The target was a dienelactone hydrolase domain-containing protein from Campylobacterales.

Target sequence: MKILVLTDIFGKVYLSNELINFTSNLNILDPYEDEKLFFLDEQEAYESFIKKCGHEKYFEKALNICKKENIDVILGFSAGGTVAWRLASLHLHNLKKVICFYPSLIRKYLQLEPKVNTNIFFAKYEKCFDTKQISNILLEKENIKVEISIYNHGFMNKKSKNYNNIAFENYLEKLKKMVFNI

Starting minibinder sequence: DKEFEKQVDKLSKKMIKKYEKLVPIEKLTPVELIEYFTKLFLGDNKEFIEYVKDALANDTLDLYETFKLILRQIAKYGLENGIDVGEKVLN

Computed backbone of the complex, before any changes:
Amino acid sequence: MKILVLTDIFGKVYLSNELINFTSNLNILDPYEDEKLFFLDEQEAYESFIKKCGHEKYFEKALNICKKENIDVILGFSAGGTVAWRLASLHLHNLKKVICFYPSLIRKYLQLEPKVNTNIFFAKYEKCFDTKQISNILLEKENIKVEISIYNHGFMNKKSKNYNNIAFENYLEKLKKMVFNI
Amino acid sequence: DKEFEKQVDKLSKKMIKKYEKLVPIEKLTPVELIEYFTKLFLGDNKEFIEYVKDALANDTLDLYETFKLILRQIAKYGLENGIDVGEKVLN
């Protein structure tokens, strides 16, 4: 079971040890590759993301990995969650499941149809789209399960001001069940 | 560039001071704030609107701080593209 993790804009430097050690067969992609960047806040991280990568290049990097490797599961957070959503709409070899946490740009890709079992875990609130309205649109599609959490955007990342330790532990356990019980 | 960022700060502070009392910020959503101020200063600039929406997706700012960030981004865009945003602040 090979898992591709697509980080949010903070990159892999800020991933928790629990997530890094989730399985022995984990590939982590972030926007910054071999560059170790440290950010004061979300705005500095966002500016670096746009300058050094951007949404389209992030998608292209992830797609290239999926073409070269036998990825069974894609797990994405925020910007990486939107990339994961886009990848779910492709007929990628070996891909069995996609899991998206609070996909930040999903509002631009609502026309896409997932070709594999896809789970989306929304934050309670998003500044620039109505999560309930978007969830209702997505639930009309095949291959999808949508859940709106009680937690704010970024609840899975310790660098986010919205980090929630209880949410992290509960969703990590749920991820183990979803991935290892395929 | 430190001098450019100082110019952005100076311009955005003037914009904030003028508009924080003129616009009922507490009655508007983040999207309404983006669209209103973009139209006011930058016209029908859909690309800029999408950029700011994307930038806000990851932040934890309250509504007033969101308003300030929007105006700072407009000031920055204007200075980068030679748009006289300052004329509207003075008038």

All structures and binding effects described here were computed predictions, not experimental observations.

Round 1 tried A55M in binder helix 3, which was predicted to leave binding about the same. A55 had rested against target Y46 and made a backbone hydrogen bond to target Q43. Methionine packed against both residues, but the hydrogen bond was gone. Nearby, binder E50 gained a salt bridge to target K108, while binder D54 exchanged its packing on target H55 for contacts with L105 and R107. The gains and losses may have cancelled, and the starting sequence remained the working design.

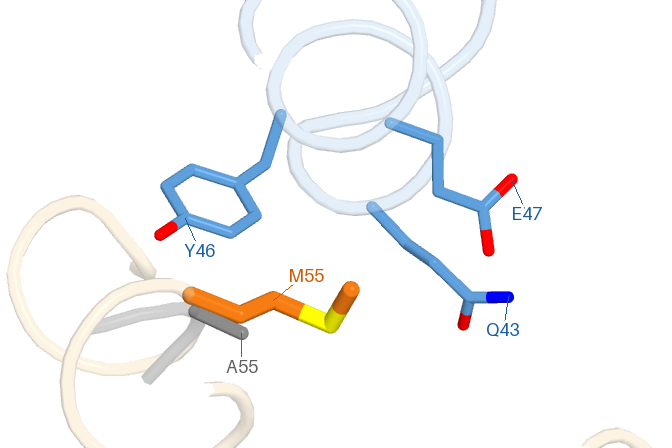
A55M beside target Q43, Y46 and E47, with the old side chain in gray, the new one in orange and target residues in blue. Only one of the repeated predictions is pictured each time, with dashes for its possible hydrogen bonds; the discussion ignores those that don't recur across predictions.

Round 2 combined L56V and N58E in helix 3, and the pair was predicted to improve binding. N58 had touched target I9 and hydrogen-bonded to S78. Glutamate kept those contacts, added packing against target Y46, H55 and A79, and formed hydrogen bonds to S104 and the backbone of A79. Its extra methylene probably brought the carboxylate within reach of these hydroxyl and amide donors. V56 settled against target K127, which the leucine had only grazed.

Elsewhere, binder D54 left target Y46 to pack on L105 and form salt bridges with R107 and K108, and binder Y51 lost contact with target I50. This round could not divide the credit between the mutations, and both entered the working design.

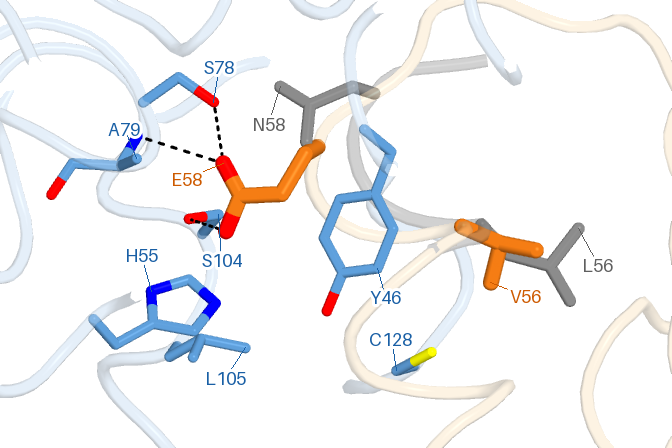
N58E and L56V, shown with target Y46, H55, S78, A79, S104, L105 and C128.

In round 3, E58W was predicted to destabilize the complex severely. The glutamate had fitted among target I9, Y46, H55 and A79 while bonding to S78 and S104, whereas the tryptophan variant could not be placed reliably on the target. An indole was probably too bulky for that pocket, and it could not accept hydrogen bonds as a carboxylate does. E58 was retained.

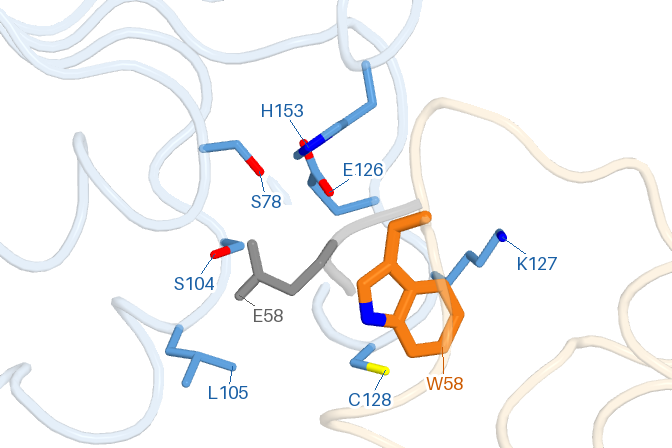
E58W laid onto the earlier design's pose, near target S78, S104, L105, K127 and H153.

Round 4 introduced D54F in helix 3, a mutation predicted to weaken binding greatly. The aspartate had lain against target L105 and paired with the positive charges of R107 and K108. With phenylalanine, no trustworthy arrangement of the complex emerged. Losing the salt bridges and putting a large nonpolar ring beside a basic patch were plausible causes, and the mutation was dropped.

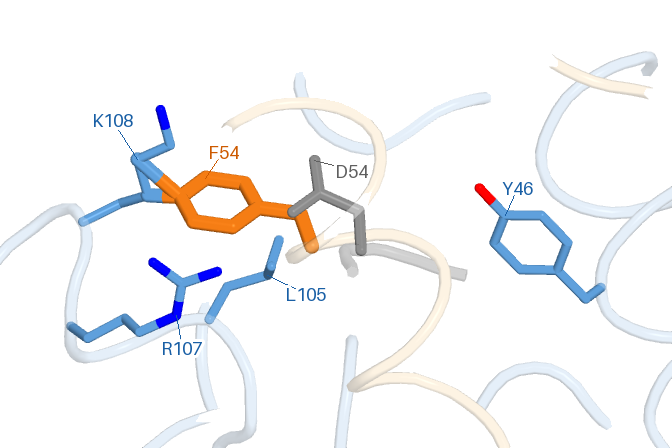
D54F with target Y46, L105, R107 and K108.

The round 5 variant, E58D, was predicted to bind far more weakly. Its position on the target was uncertain, so new contacts could not be assigned. Aspartate kept the negative charge but was a methylene shorter, which suggested that charge alone was insufficient. The carboxylate apparently also needed the reach to engage target S78, S104 and the A79 backbone together. The working design kept its glutamate.

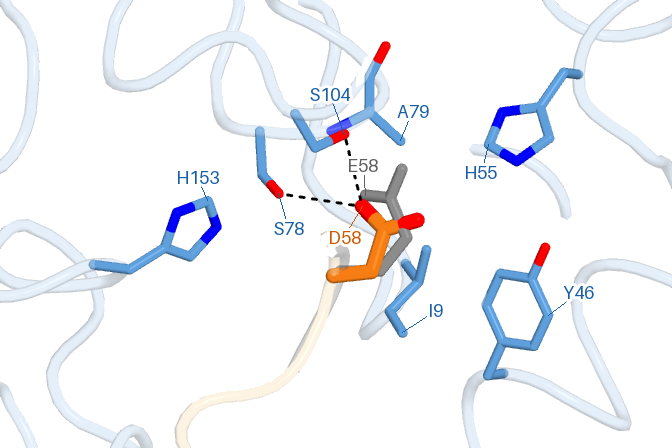
E58D among target I9, Y46, H55, S78, A79 and S104.

Round 6 paired E58L with K76N in helix 4, and together they were predicted to be very harmful. Leucine could not reproduce the hydrogen bonds of E58, and neutral asparagine could not keep the salt bridge from binder K76 to target E47. No dependable binding mode was found. Either loss could have contributed, so the cost of K76N alone remained unknown. Neither mutation was kept.

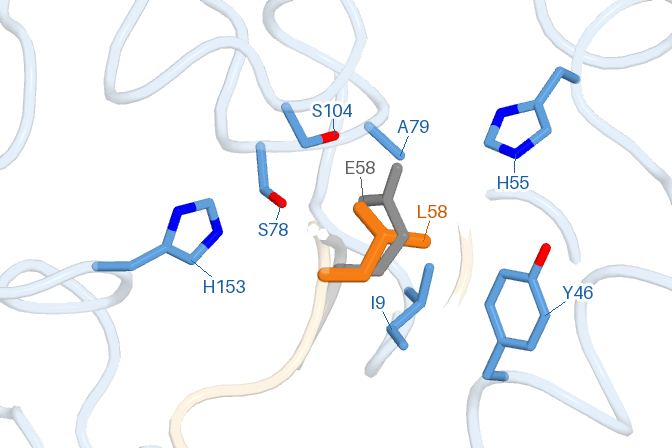
E58L, with target I9, Y46, H55, S78 and S104 drawn around it.

L69S, in helix 4, was tested in round 7 and predicted to impair binding sharply. The leucine had made only glancing contact with target Q43, yet the serine variant had no well-defined placement. That contact did not explain so large an effect. Leucine may have supported the binder's own helix packing, which a small polar residue with lower helix propensity would do poorly. L69 stayed.

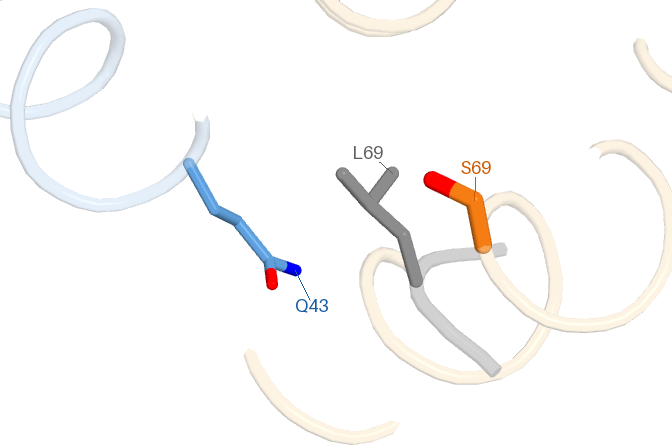
L69S next to target Q43.

Round 8 made K53I and E58D, both in helix 3, and the combination was predicted to destabilize the complex greatly. Binder K53 had packed against target R107 and C128, with its positive charge close to that of the arginine. Isoleucine would remove this repulsion, but the variant could not be positioned with confidence. Since E58D had been very damaging alone, the result said little about K53I. Both were set aside.

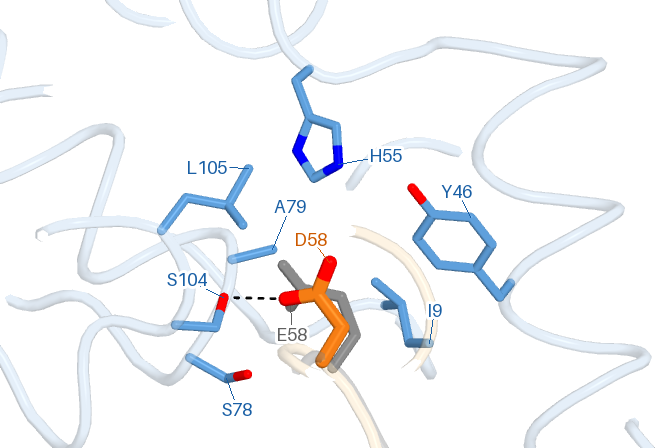
E58D in the vicinity of target I9, Y46, H55, S78, S104 and L105.

In round 9, V31E in helix 2 and D54V in helix 3 were predicted to weaken binding drastically. V31 had packed on target C128, and D54 had bridged to target R107 and K108. The mutations put a charge at a nonpolar contact and removed one from an ionic contact, and either mismatch might have explained why no reliable complex was obtained. The working design was unchanged.

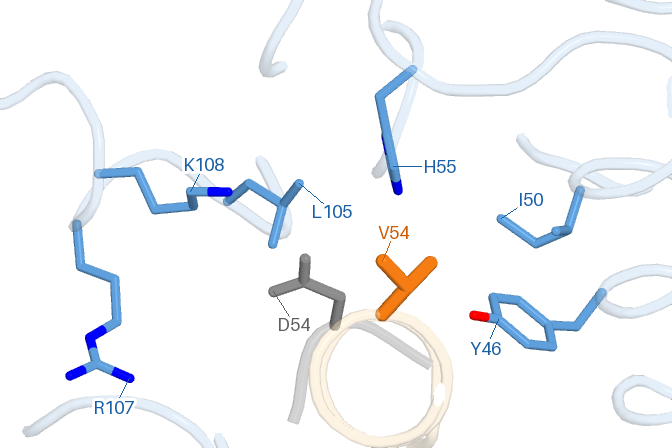
D54V alongside target Y46, I50, H55, L105, R107 and K108.

Round 10 tested E50D in helix 3, which was predicted to be harmless, with no clear benefit. The glutamate's salt bridge to target R107 gave way to one between the aspartate and target K108, and binder K53 no longer held its charge close to R107. The target's adjacent basic residues seemed able to accommodate either length of acid. With nothing gained, E50 was retained.

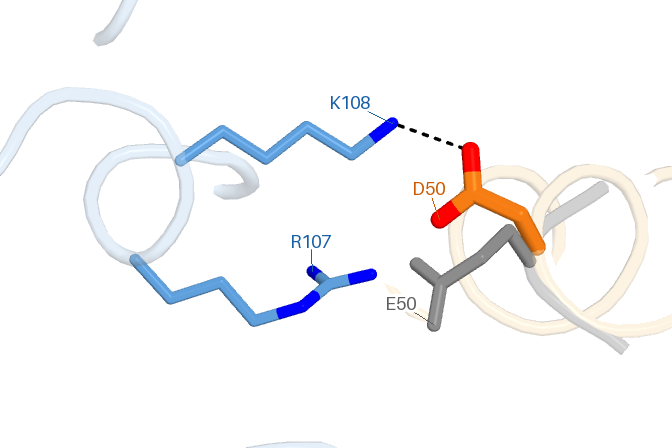
E50D with target R107 and K108.

E50R followed in round 11 and was predicted to impair binding severely. Where glutamate had paired with target R107, arginine would bring another positive charge toward R107 and K108. The modelled placement was too uncertain to show new contacts, but repulsion was a reasonable inference, consistent with the tolerance for aspartate. The mutation was not carried forward.

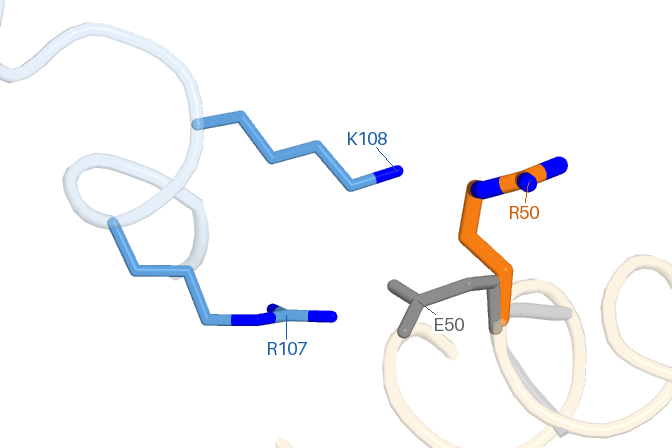
E50R superimposed on the earlier design's pose, beside target R107 and K108.

Round 12 brought together V31L and E58F, giving a variant predicted to bind much more weakly. No convincing bound arrangement was found. Leucine preserved the nonpolar character of the residue facing target C128, whereas phenylalanine removed the group that had bonded to target S78, S104 and A79. Earlier results at binder position 58 made E58F the likelier cause, though V31L was not tested alone. Both were discarded.

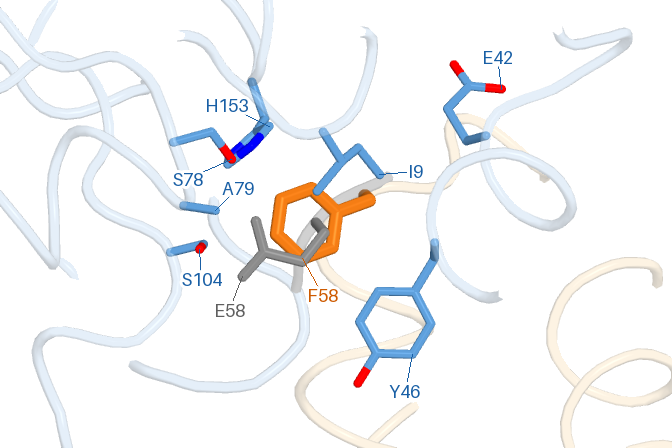
E58F amid target I9, E42, Y46, S78, A79, S104 and H153.

In round 13, A57S in helix 3 was predicted to have little effect on binding. Serine kept the alanine's packing against target S104 and added a hydrogen bond to R107 and a backbone hydrogen bond to H153. Binder R72 gained a salt bridge to target E47, and the close approach of like charges between binder K53 and target R107 disappeared, but binder E65 lost its salt bridge to target K161. The added polar contacts brought no net advantage, perhaps because they displaced equally good ones with water. A57 remained.

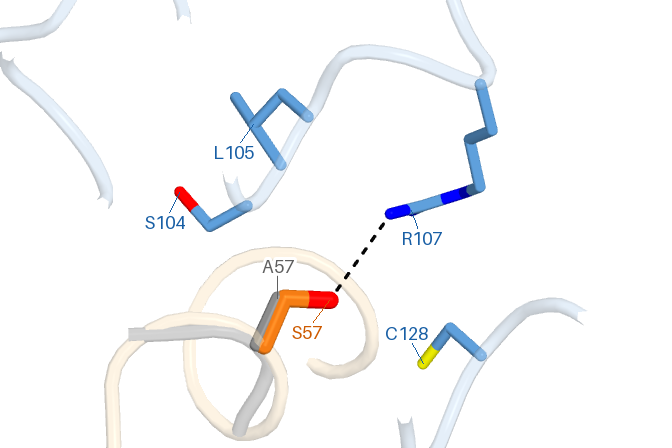
A57S near target S104, L105, R107 and C128.

Round 14 returned to A55M, now alongside V56 and E58, and the mutation was predicted to strengthen binding. Alanine had touched only target Y46 in this background, while the longer, flexible methionine lay against both Q43 and Y46. At target K127, a backbone hydrogen bond from binder V56 appeared and a hydrogen bond from binder T66 was lost. Unlike in round 1, A55 had no hydrogen bond to target Q43 to give up, which may have let the extra packing count as a gain. M55 joined the working design.

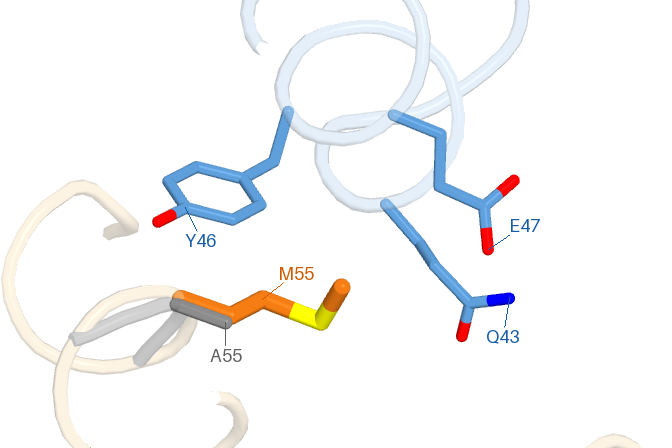
A55M, shown with target Q43, Y46 and E47.

Round 15 combined E58D with the loop mutation L61G and was predicted to weaken binding by a wide margin. Aspartate still touched target I9 and bonded to S78 and S104, but it lost the packing on Y46, H55 and A79 and the hydrogen bond to the A79 backbone. G61 preserved the leucine's backbone hydrogen bond to target K127. That lysine gained bonds to binder D59 and T66 while losing the one to V56, and binder T60 gained packing on target E42. An incompletely filled pocket fitted the earlier E58D results, although glycine may also have loosened the loop. Neither mutation was adopted.

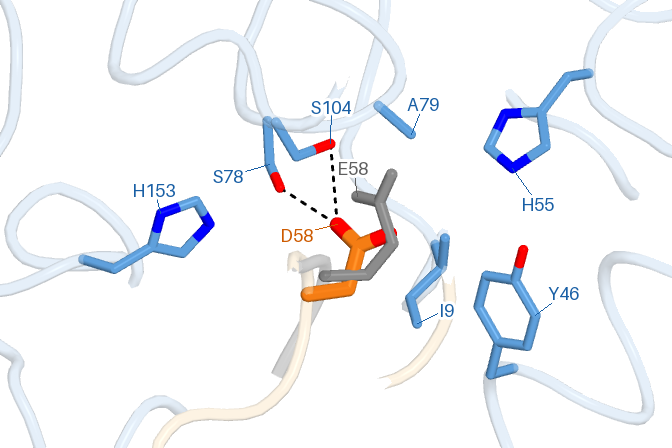
E58D with target I9, Y46, H55, S78, A79, S104 and H153.

E5R in helix 1, tried in round 16, was predicted to stabilize the complex substantially. E5 had made no persistent contact with the target, and the arginine only brushed target L40 and E44, so direct contacts did not account for the size of the effect. Reversing the charge may have improved longer-range attraction to the acidic target stretch that includes E42, E44 and E47. R5 became part of the working design.

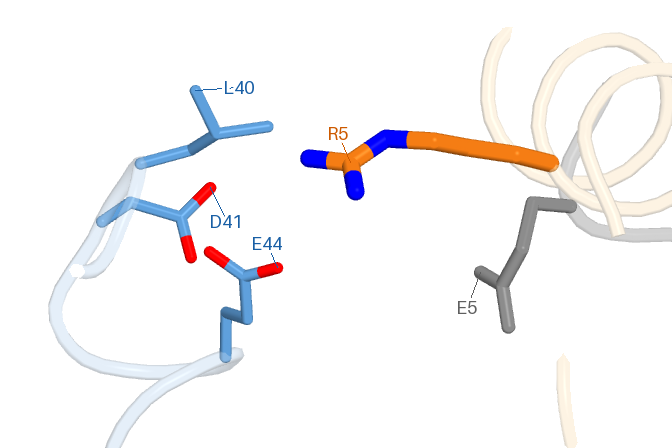
E5R near target L40, D41 and E44.

In round 17, E58N restored the starting residue at that position and was predicted to be highly harmful. Like aspartate, asparagine reached target I9, S78 and S104 but lost Y46, H55 and A79. Binder D54 also shifted from target R107 and K108 back to Y46, binder A57 lost its packing on target S104, and binder E50 gained a salt bridge to target K108. Because V56 was still present, this round isolated the value of the glutamate and suggested that N58E had driven the gain in round 2. E58 was kept.

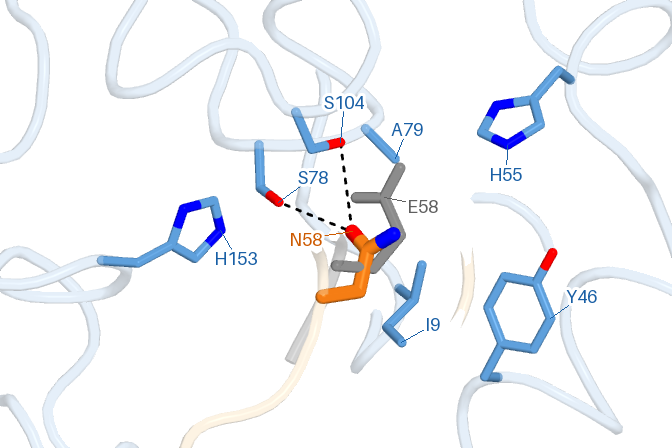
E58N surrounded by target I9, Y46, H55, S78, A79 and S104.

Round 18 tested V56E in helix 3 with T60Y in the following loop, and the pair was predicted to impair binding greatly. V56 had met target K127 through packing and a backbone hydrogen bond. T60 had hydrogen-bonded to target E42 through both backbone and side chain while resting against K161 and N162. The variant yielded no credible bound geometry. Tyrosine may have been too large for the threonine's place, or glutamate may have disturbed the packing at target K127, but the effects could not be separated. Both mutations were rejected.

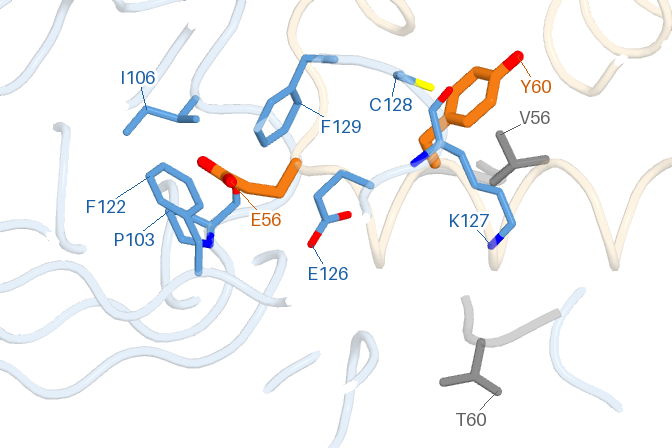
T60Y and V56E overlaid on the earlier design's pose, with target P103, I106, F122, E126, K127, C128 and F129.

The best design overall was the working design from round 16, carrying E5R, A55M, L56V and N58E. It was predicted to bind far more tightly than the starting sequence, and its interface was modelled with confidence.

Final sequence: DKEFRKQVDKLSKKMIKKYEKLVPIEKLTPVELIEYFTKLFLGDNKEFIEYVKDMVAEDTLDLYETFKLILRQIAKYGLENGIDVGEKVLN

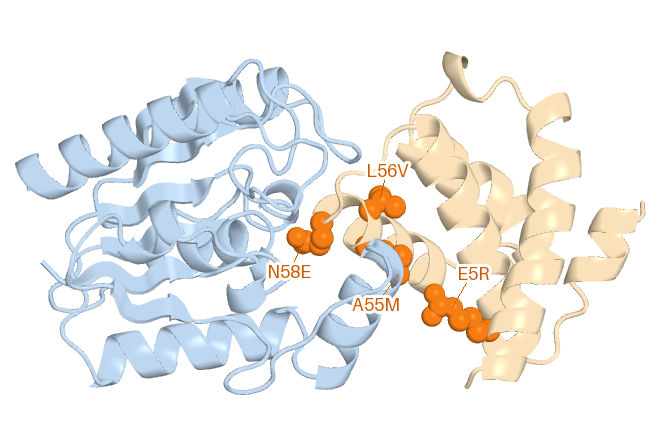
The whole final complex, with the target in pale blue, the binder in pale orange and the side chains that differ from the start as orange spheres.

Taken together, the predictions most clearly favored glutamate at binder position 58, long enough to pack among target I9, Y46, H55 and A79 while accepting hydrogen bonds from S78, S104 and the A79 backbone. Every variant with a shorter, aliphatic or aromatic replacement fared much worse. They also favored acids facing target R107 and K108, with aspartate at binder position 54 and either aspartate or glutamate at 50.

Around these polar anchors, the preferred binder had nonpolar side chains at V31 against target C128, at V56 against target K127, and at M55 against target Q43 and Y46, though methionine helped only once V56 and E58 were present. Arginine at binder position 5 and leucine at 69 were favored despite their sparse contacts. Binder T60 and K76 seemed worth keeping for their bonds to target E42 and E47, although they, like V31 and V56, were changed only in pairs. The changes the predictions argued against were replacing binder E58, putting a hydrophobic residue at 54 or a positive charge at 50, and shrinking L69 to serine.